Scientist: The target is the MROH2B-like N-terminal HEAT-repeats domain-containing protein from Strongyloidea, possibly just one domain of it: MKSIGAHQPNTLLTACHQYLLQNPKLSPPCKAFVLNAIDSVVSDTKIVNELDEQLVLLIINLATQEMTMTTKEADADWAESAKTVLVTLAKSRRFVSHVMDAVLQKFPPGLTTSPHRYIVLTMATVAEHNPLGLVPFLTDILSRTVPLLSHVRNDHLRSAWTRAICSFCECIRECETERPKEAEENDVEAGVVSKYEWGPSAERRDSEDVLKTSSDVRRDSEDVGNRAW

The starting minibinder is: MRRRRRRKTKKDKKKEKRKRRIEYFDIIEKILEILIEALENILEFLKELKKDGDDDDEVDAKIEIAEELKEEISERKDKWRRKRKKMER

The two are predicted to dock like this:
């Protein structure tokens, strides 16, 4: 009974992944629909914790590839659906590092070219919904980002980077805010558990951070992307 | 003999923990320093946007917010640098 329930999510995700790979000519609305079905499965925390890791890595790579193929405003639902899959997976402590690794691989070589606008928006959204999970990646992100910013001319891309940089600043606030004075006095003992003291005890926070981040996503309905950043 | 090879004194364990805390403070300080550089680029984006338009209260507000954020990040950087230097003593 439990094995049947666990195998159903893996079977559904395998089918979705294969369907997108076998049908690259699907219309953007159809691709968005399949990606939204993937998101509905991975949104369940119990399912995410039991999924086959290799399958989830395939889903991450697929969603990242689909997202970076979008080129037009008419593709917005397709790109947004791919981003949503990645952000949902990045809320999980199990997969946040895998999502960030895939996203960082999409930075073009060299120092002067920005990644796709939706790569930038994905990093911003992960920072907003899982700030403590993003903090370990900030050095790598920012070292690649600062050299390229002076070369960004497109207003939509500039707006995405503005949002992302502001979100990264908020990540640092969350790191300090999640460290109350009592936790600061106990830094030595917390440091024994983790090489990097990224916020409160990871053991207590992982389950709660996933749930809190999930409910916070829905408060950003004003869609900052329509504003000129 | 075997215990001596594997065991560190309480002083050694505290020194190692202190070293890791210094590294953590240094990493945070560097992140804040790079964020300040990024915010300077963001301010350039906003100032260029302002050049093309009339007095736009929305753009002016965004510039003010970004400048306040840069000041806040600078203050936090100085705070973390003082923590690191105090711990290095």
């Amino acid at each position: 009974m439990k094995s049947i329930g666990a195998h159903q999510p893996n079977t559904l995700l395998t089918a979705c992944h294969q369907y997108l790979l076998q049908n690259p000519k699907l219309s953007p609305p159809c691709k968005a629909f399949v990606l939204n079905a993937i998101d509905s499965v991975v949104s369940d925390t119990k399912i995410v914790n039991e999924l086959d890791e290799q399958l989830v890595l395939l889903i991450i790579n697929l969603a990242t590839q689909e997202m970076t193929m979008t080129t037009k405003e008419a593709d917005a639902d397709w790109a947004e659906s791919a981003k949503t899959v990645l952000v949902t997976l990045a809320k999980s402590r199990r997969f946040v590092s895998h999502v960030m690794d895939a996203v960082l691989q999409k930075f073009p070589p060299g120092l002067t070219t920005s990644p796709h606008r939706y790569i930038v928006l994905t990093m911003a959204t992960v920072a907003e919904h899982n700030p403590l999970g993003l903090v370990p990646f900030l050095t790598d992100i920012l070292s690649r980002t600062v050299p390229l910013l002076s070369h960004v001319r497109n207003d939509h891309l500039r707006s995405a980077w503005t949002r992302a940089i502001c979100s990264f600043c908020e990540c640092i606030r969350e790191c300090e805010t999640e460290r109350p004075k009592e936790a600061e006095e106990n830094d030595v003992e917390a440091g024994v558990v983790s090489k990097y003291e990224w916020g409160p005890s990871a053991e207590r926070r992982d389950s709660e951070d996933v749930l809190k981040t999930s409910s916070d996503v829905r408060r950003d309905s004003e869609d900052v992307g329509n504003r000129a950043w | 003999m075997r215990r001596r090879r594997r065991r560190k004194t309480k002083k050694d364990k505290k020194k190692e923990k202190r070293k890791r805390r210094i590294e953590y403070f240094d990493i945070i300080e560097k992140i804040l320093e790079i964020l300040i550089e990024a915010l300077e680029n963001i301010l350039e984006f906003l100032k260029e946007l302002k050049k093309d338009g009339d007095d736009d209260d929305e753009v002016d507000a965004k510039i003010e917010i970004a400048e306040e954020l840069k000041e806040e990040i600078s203050e936090r950087k100085d705070k973390w640098r003082r923590k690191r230097k105090k711990m290095e003593r």

All structures and binding effects here come from computation rather than measurement.

Estimate whether the binder mutations I28N/L39T/E48D/I73V improve, impair or maintain binding.

Colleague: They likely impair it severely. In the starting binder, I28 rests on target W198, L39 on target I165 and C169, and I73 on that same cysteine, while E48 forms salt bridges with target R153 and R158. The mutant cannot be placed reliably, so I can only infer that smaller or more polar side chains leave these contacts unfilled. The starting design remains the running best.

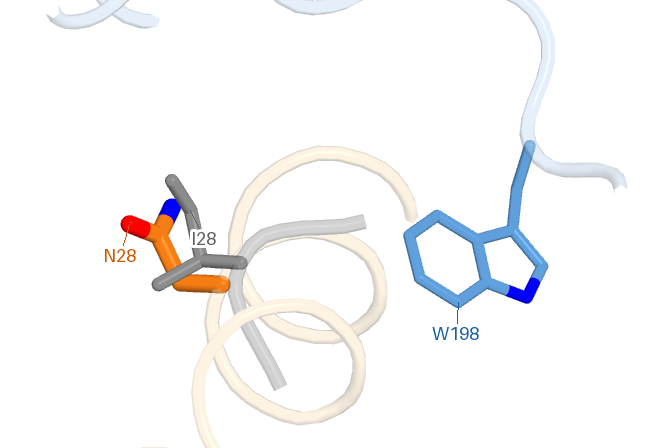
I28N beside target W198, with the old side chain gray, the new one orange and the target residue blue. The close-ups each come from a single predicted structure, whose polar contacts are dashed; the text goes by what most predictions agree on, which may be fewer bonds.

Scientist: Is R2L/A66F/I73M a gain or a loss for binding, in your view?

Colleague: A predicted gain, and it becomes the running best. On the binder's second helix, A66 has no stable contact, whereas F66 reaches target T162 and C166. M73 keeps the contact with target C169, and loop position 2 stays unengaged. The binder also shifts: its Y24 moves from target W198 to E189, and its R21 pairs with that glutamate. The phenylalanine plausibly fills space that alanine leaves empty, though no mutation is tested alone.

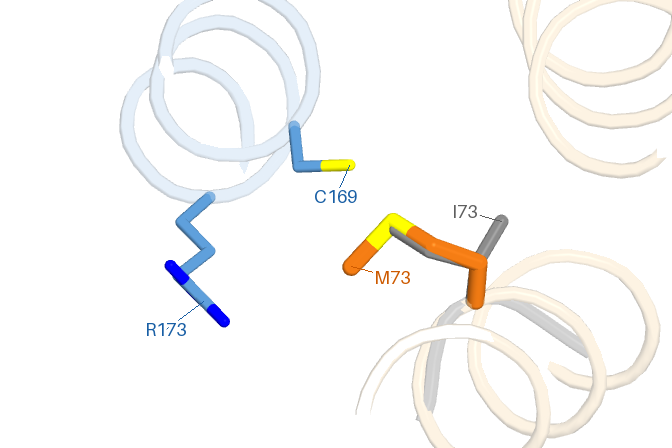
I73M near target C169 and R173, with the old binder laid onto the new pose.

Scientist: Should I prioritize I34Y/A38N/F45L/E72L when choosing which binders to make?

Colleague: No, predicted binding falls. In the running best, I34, A38 and F45 touch target L142, I165 and R158 respectively, and E72 pairs with target R173. The mutant sits quite differently, with Y34 hydrogen bonding to target E170 and R173, N38 bonding to the backbone of target C169, L45 on target E176 and L72 on target S143. These new contacts apparently do not repay the loss of the original fit.

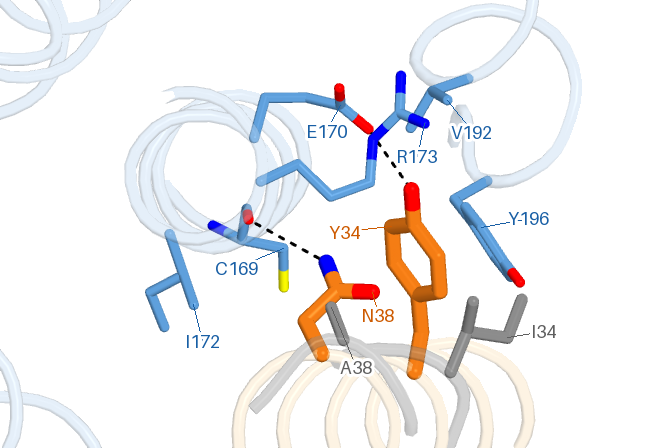
I34Y/A38N among target C169, E170, I172, R173, V192 and Y196, with the old binder laid onto the new pose.

Scientist: Does L32E/E48F/E72N lose affinity for the target?

Colleague: Yes, a large loss is predicted. Binder position 32 still lies against target I172, but now brings a carboxylate to that hydrophobic residue, close to the negative charge of target E176. Binder N72 gives up the salt bridge to target R173, while position 48 has no lasting contact before or after. Repulsion and the missing ion pair could both contribute.

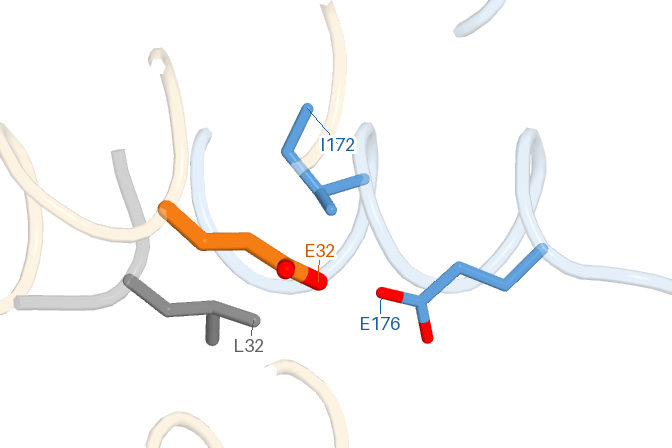
L32E beside target I172 and E176.

Scientist: Would you expect E37I/L39H/I42D to improve, impair or maintain binding?

Colleague: I expect it to impair binding greatly. On the first helix of the running best, E37 leans on target V146, L39 covers target I165 and C169, and I42 covers target T162 and I165. No dependable arrangement emerges for the mutant. Histidine and especially aspartate are costly to remove from water, which probably makes them poor partners for this largely nonpolar patch.

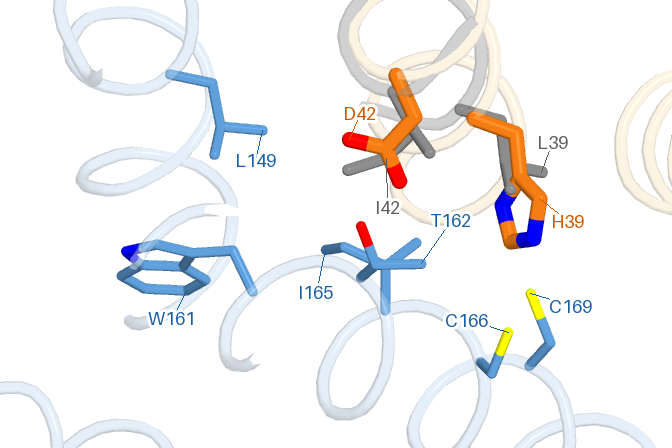
I42D/L39H near target T162, I165 and C169, with the mutant laid onto the earlier design's pose.

Scientist: Does R7H/K17F/L35A come out as a gain or a loss?

Colleague: A large loss in the predictions. Binder L35 nestles among target L142, F168 and C169, whereas alanine only grazes target L142 and I172, probably leaving a cavity. K17F trades a salt bridge with target E182 for packing against target V193, and binder loop position 7 stays free. The binder shifts too, losing its salt bridge to target E189.

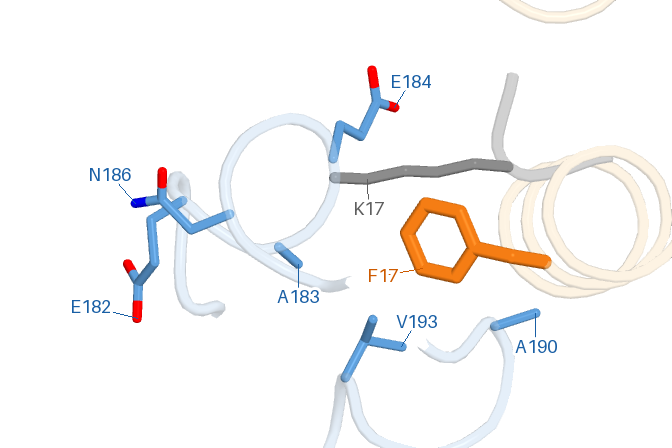
K17F with target E182, A183, E184, N186, A190 and V193.

Scientist: Does A38Y/E48A/R76I deserve priority?

Colleague: No, modelled binding falls. Binder A38 touches only target I165, while tyrosine also reaches target L142, T145, V146 and L149 and adds hydrogen bonds. However, binder E37, L39 and N41 each lose a contact, perhaps because the ring crowds the interface. R76I gives up a salt bridge to target E176, although it removes a like charge near target R173 and touches target I172. Binder position 48 remains unengaged.

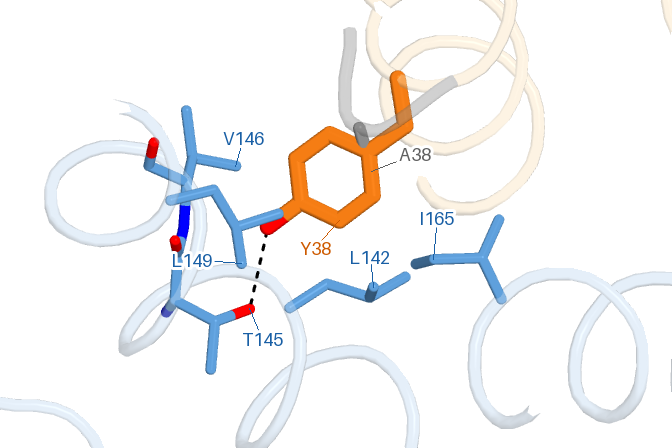
A38Y among target L142, T145, V146, L149 and I165.

Scientist: Is affinity lost with I28V/I34M/L35Y?

Colleague: Yes, computed affinity drops sharply. In the running best, I28 just brushes target V135, I172 and C175, I34 lies on target L142, and L35 sits among target L142, F168 and C169. The mutant has no trustworthy placement. Together with the alanine mutant, this suggests that position 35 needs something of leucine's size, though both results involve other mutations.

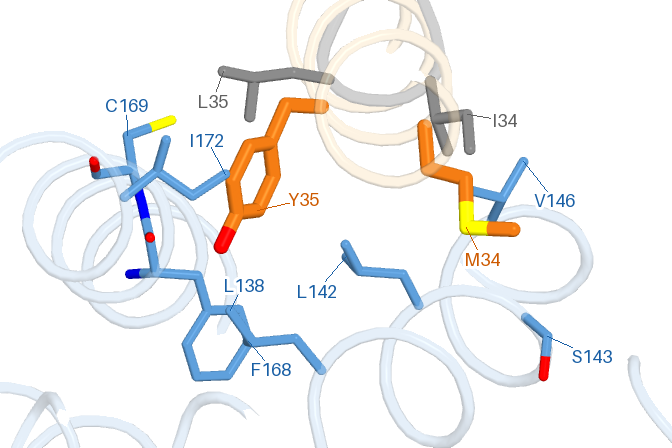
L35Y/I34M near target L138, L142, V146, F168, C169 and I172.

Scientist: Estimate what R21K/Y24E/E37W/L69D does to binding.

Colleague: It likely impairs it. Binder R21 pairs with target E189, and Y24 rests on target E189 and V192, but neither replacement holds a contact. As the binder shifts, its I27 also leaves target V192, V193 and Y196. Binder W37 stays on target V146, and D69 exchanges packing against target C169 for a salt bridge to target R173. The loosened grip around target V192 is one plausible cause.

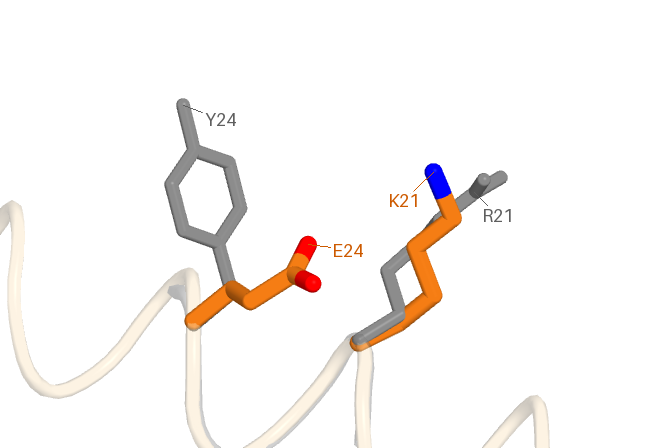
Y24E/R21K, with the old binder laid onto the new pose and no target residue close enough to draw.

Scientist: In your view, is R21H/I34L/F45K a gain or a loss?

Colleague: Seemingly neither; the prediction is a wash. Binder position 21 loses the salt bridge to target E189 and only skims target E182. L34 keeps target L142 and adds T139, while binder position 45 moves from target R158 to W229 as the pose shifts. Gains and losses may cancel, and the running best stays as it is.

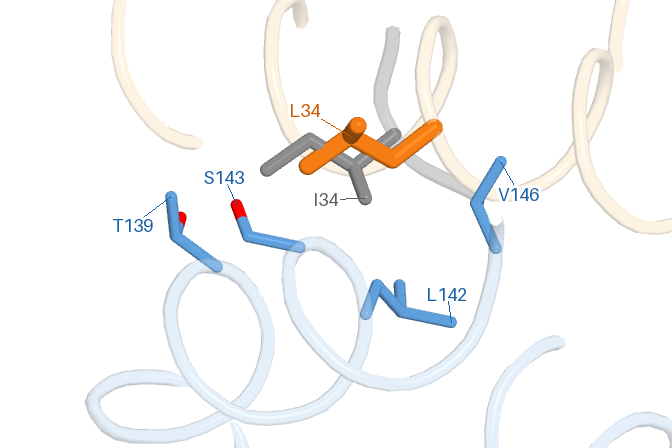
I34L beside target T139, L142, S143 and V146.

Scientist: Should I prioritize I31V/L39Y/F45E/F66Y?

Colleague: No, predicted binding falls steeply. All four positions make contacts in the running best: I31 with target L138 and I172, L39 with target I165 and C169, F45 with target R158, and F66 with target T162 and C166. Shortening one side chain while adding bulk or polarity to the others may spoil the fit, but the mutant's placement is too uncertain to say how.

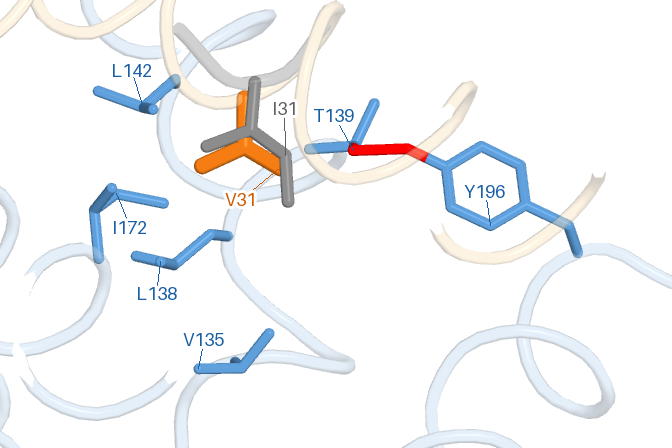
I31V near target L138, L142 and I172, with the mutant laid onto the earlier design's pose.

Scientist: Does Y24D/N41M/F45W lose affinity?

Colleague: No, predicted affinity is roughly preserved, though the mutations are not carried forward. Binder W45 keeps target R158 and spreads onto L149, V152 and W161. N41M gives up a hydrogen bond to the backbone of target V146 but lies against target L149 and S150. Binder D24 loses the tyrosine's contacts with target E189 and V192. Extra packing at one end of the helix may offset losses at the other.

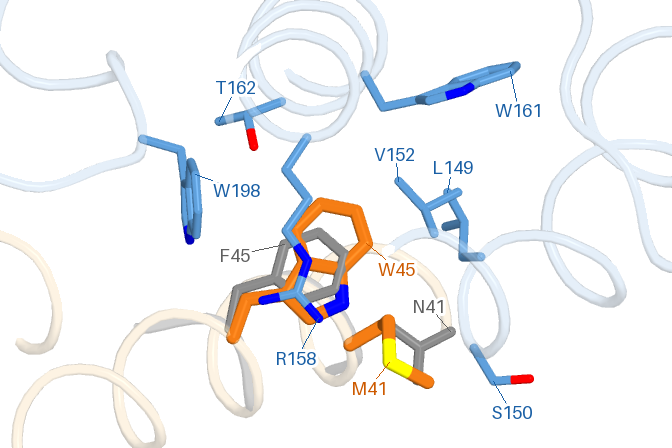
F45W/N41M near target L149, S150, V152, R158 and W161, with the old binder laid onto the new pose.

Scientist: Estimate whether I31E/F66L/L69I improves, impairs or maintains binding.

Colleague: It likely impairs it badly. Binder I31 sits against the hydrophobic target residues L138 and I172. Glutamate gains hydrogen bonds to target T139 and a salt bridge to target K195, but these may not pay for placing a charge beside target L138 and L142. F66L keeps target T162 but loses C166, and L69I stays on target C169. The shifted binder also loses contacts with target E189 and V193.

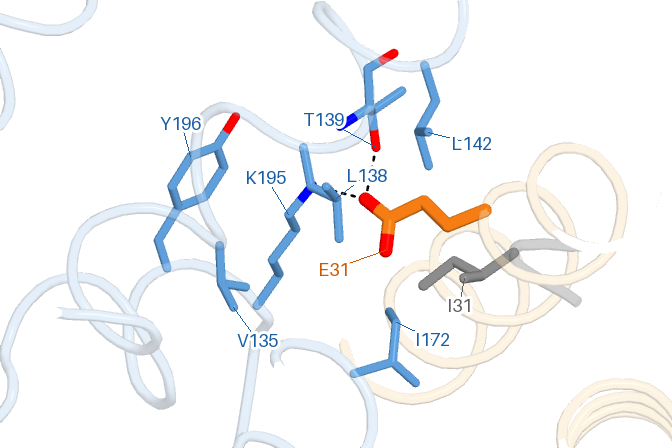
I31E among target L138, T139, L142, I172 and K195.

Scientist: Would you call L32F/L35N/I42Y a gain or a loss?

Colleague: A heavy predicted loss. In the running best, L32 meets target I172, L35 meets target L142, F168 and C169, and I42 meets target T162 and I165. The mutant finds no convincing bound position. My inference is that asparagine is too polar for the center of this surface, and the two rings may be too bulky.

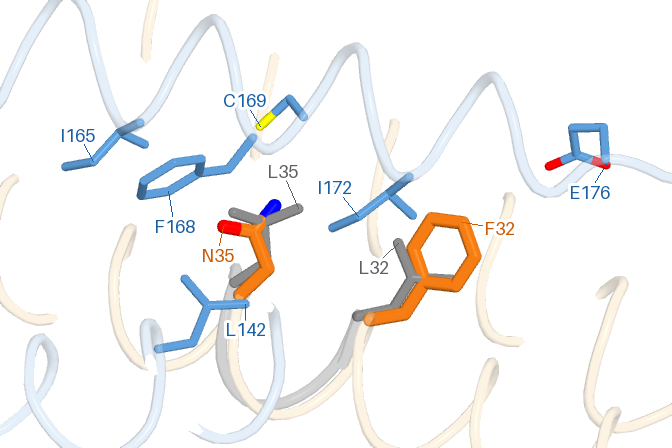
L35N/L32F near target L142, I165, F168, C169, I172 and E176.

Scientist: Is I27V/F66W/L69E/E72H one to prioritize?

Colleague: There is no particular reason to, as expected binding is about unchanged. Binder W66 keeps target T162 and C166, adding I165 and a hydrogen bond to the backbone of target R227. E72H loses the salt bridge to target R173, but binder E69 forms one while still touching target C169, which may compensate. I27V retains target V192 and releases V193 and Y196. The running best stands.

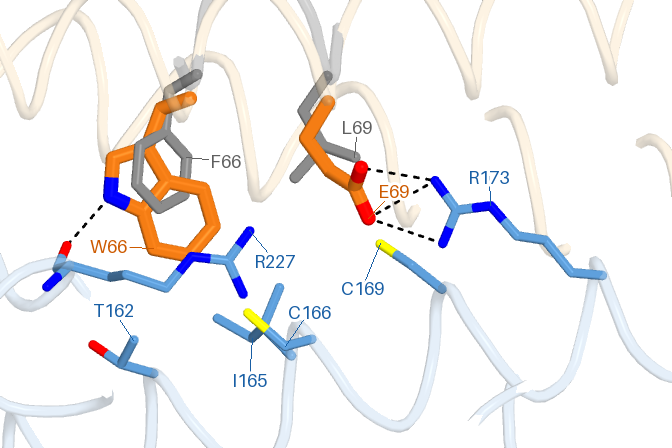
F66W/L69E with target T162, I165, C166, C169, R173 and R227, the old binder laid onto the new pose.

Scientist: Does D26R/E33T/I34L/K62E lose affinity for the target?

Colleague: No, it is predicted to gain affinity and becomes the running best. Binder L34 spans target L142 and V146, where isoleucine reaches only the former. The other three positions have no persistent contact before or after. Elsewhere, binder I28 settles on target I172, K30 meets target T139, and N41 hydrogen bonds to target S150 in place of the V146 backbone. Better seating of the helix may explain this, but I34L also appears in a neutral mutant and cannot take sole credit.

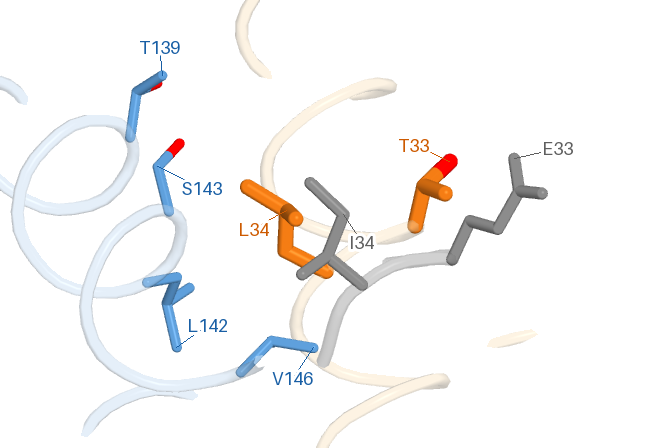
I34L/E33T beside target T139, L142, S143 and V146.

Scientist: What is your estimate for R5L/K8M/R20N/N41T?

Colleague: It likely maintains binding, so the running best is unchanged. Binder loop positions 5 and 8 stay unengaged. R20N loses a salt bridge to target E185 and only brushes target V193. N41T gives up hydrogen bonds to target S150 and R158 but rests on target L149 and S150. Those polar links therefore seem dispensable here.

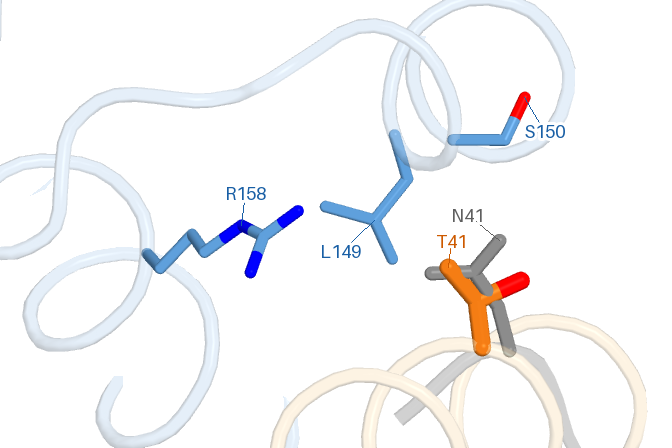
N41T beside target L149, S150 and R158.

Scientist: Which design is best overall?

Colleague: The predictions favor the starting binder with R2L/A66F/I73M and D26R/E33T/I34L/K62E: MLRRRRRKTKKDKKKEKRKRRIEYFRIIEKILTLLIEALENILEFLKELKKDGDDDDEVDAEIEIFEELKEEMSERKDKWRRKRKKMER

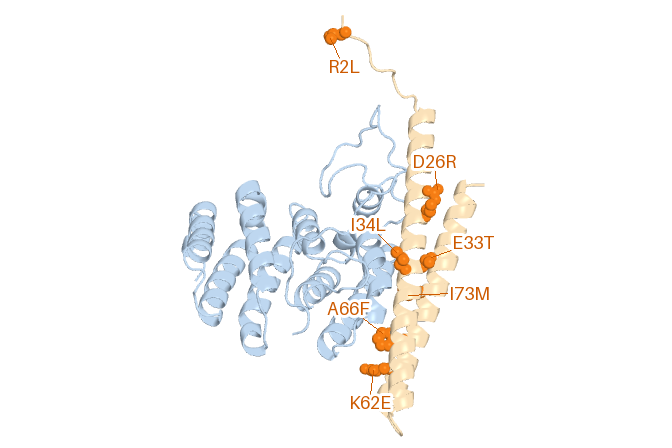
The final complex, with the target pale blue, the binder pale orange and side chains that differ from the start as orange spheres.

Scientist: What does this target want from a binder?

Colleague: The predictions favor an aliphatic stripe on the binder's first helix, with I31, L32, L34, L35, L39 and I42 around a small A38, covering target L138, L142, V146, I165, F168, C169 and I172. On the second helix, they favor phenylalanine or perhaps tryptophan at 66 against target T162 and C166, with M73 on target C169. Complementary charges border this patch: a binder glutamate at 72 or 69 for target R173, and binder R76 for target E176. Binder positions 20, 41 and 45 appear more forgiving.

Because the mutations come in groups, these preferences are inferences. Still, the predictions argue against charged or polar residues in the stripe, against shrinking L35, and against crowding the stripe with aromatic rings, even when the change brings new hydrogen bonds or salt bridges.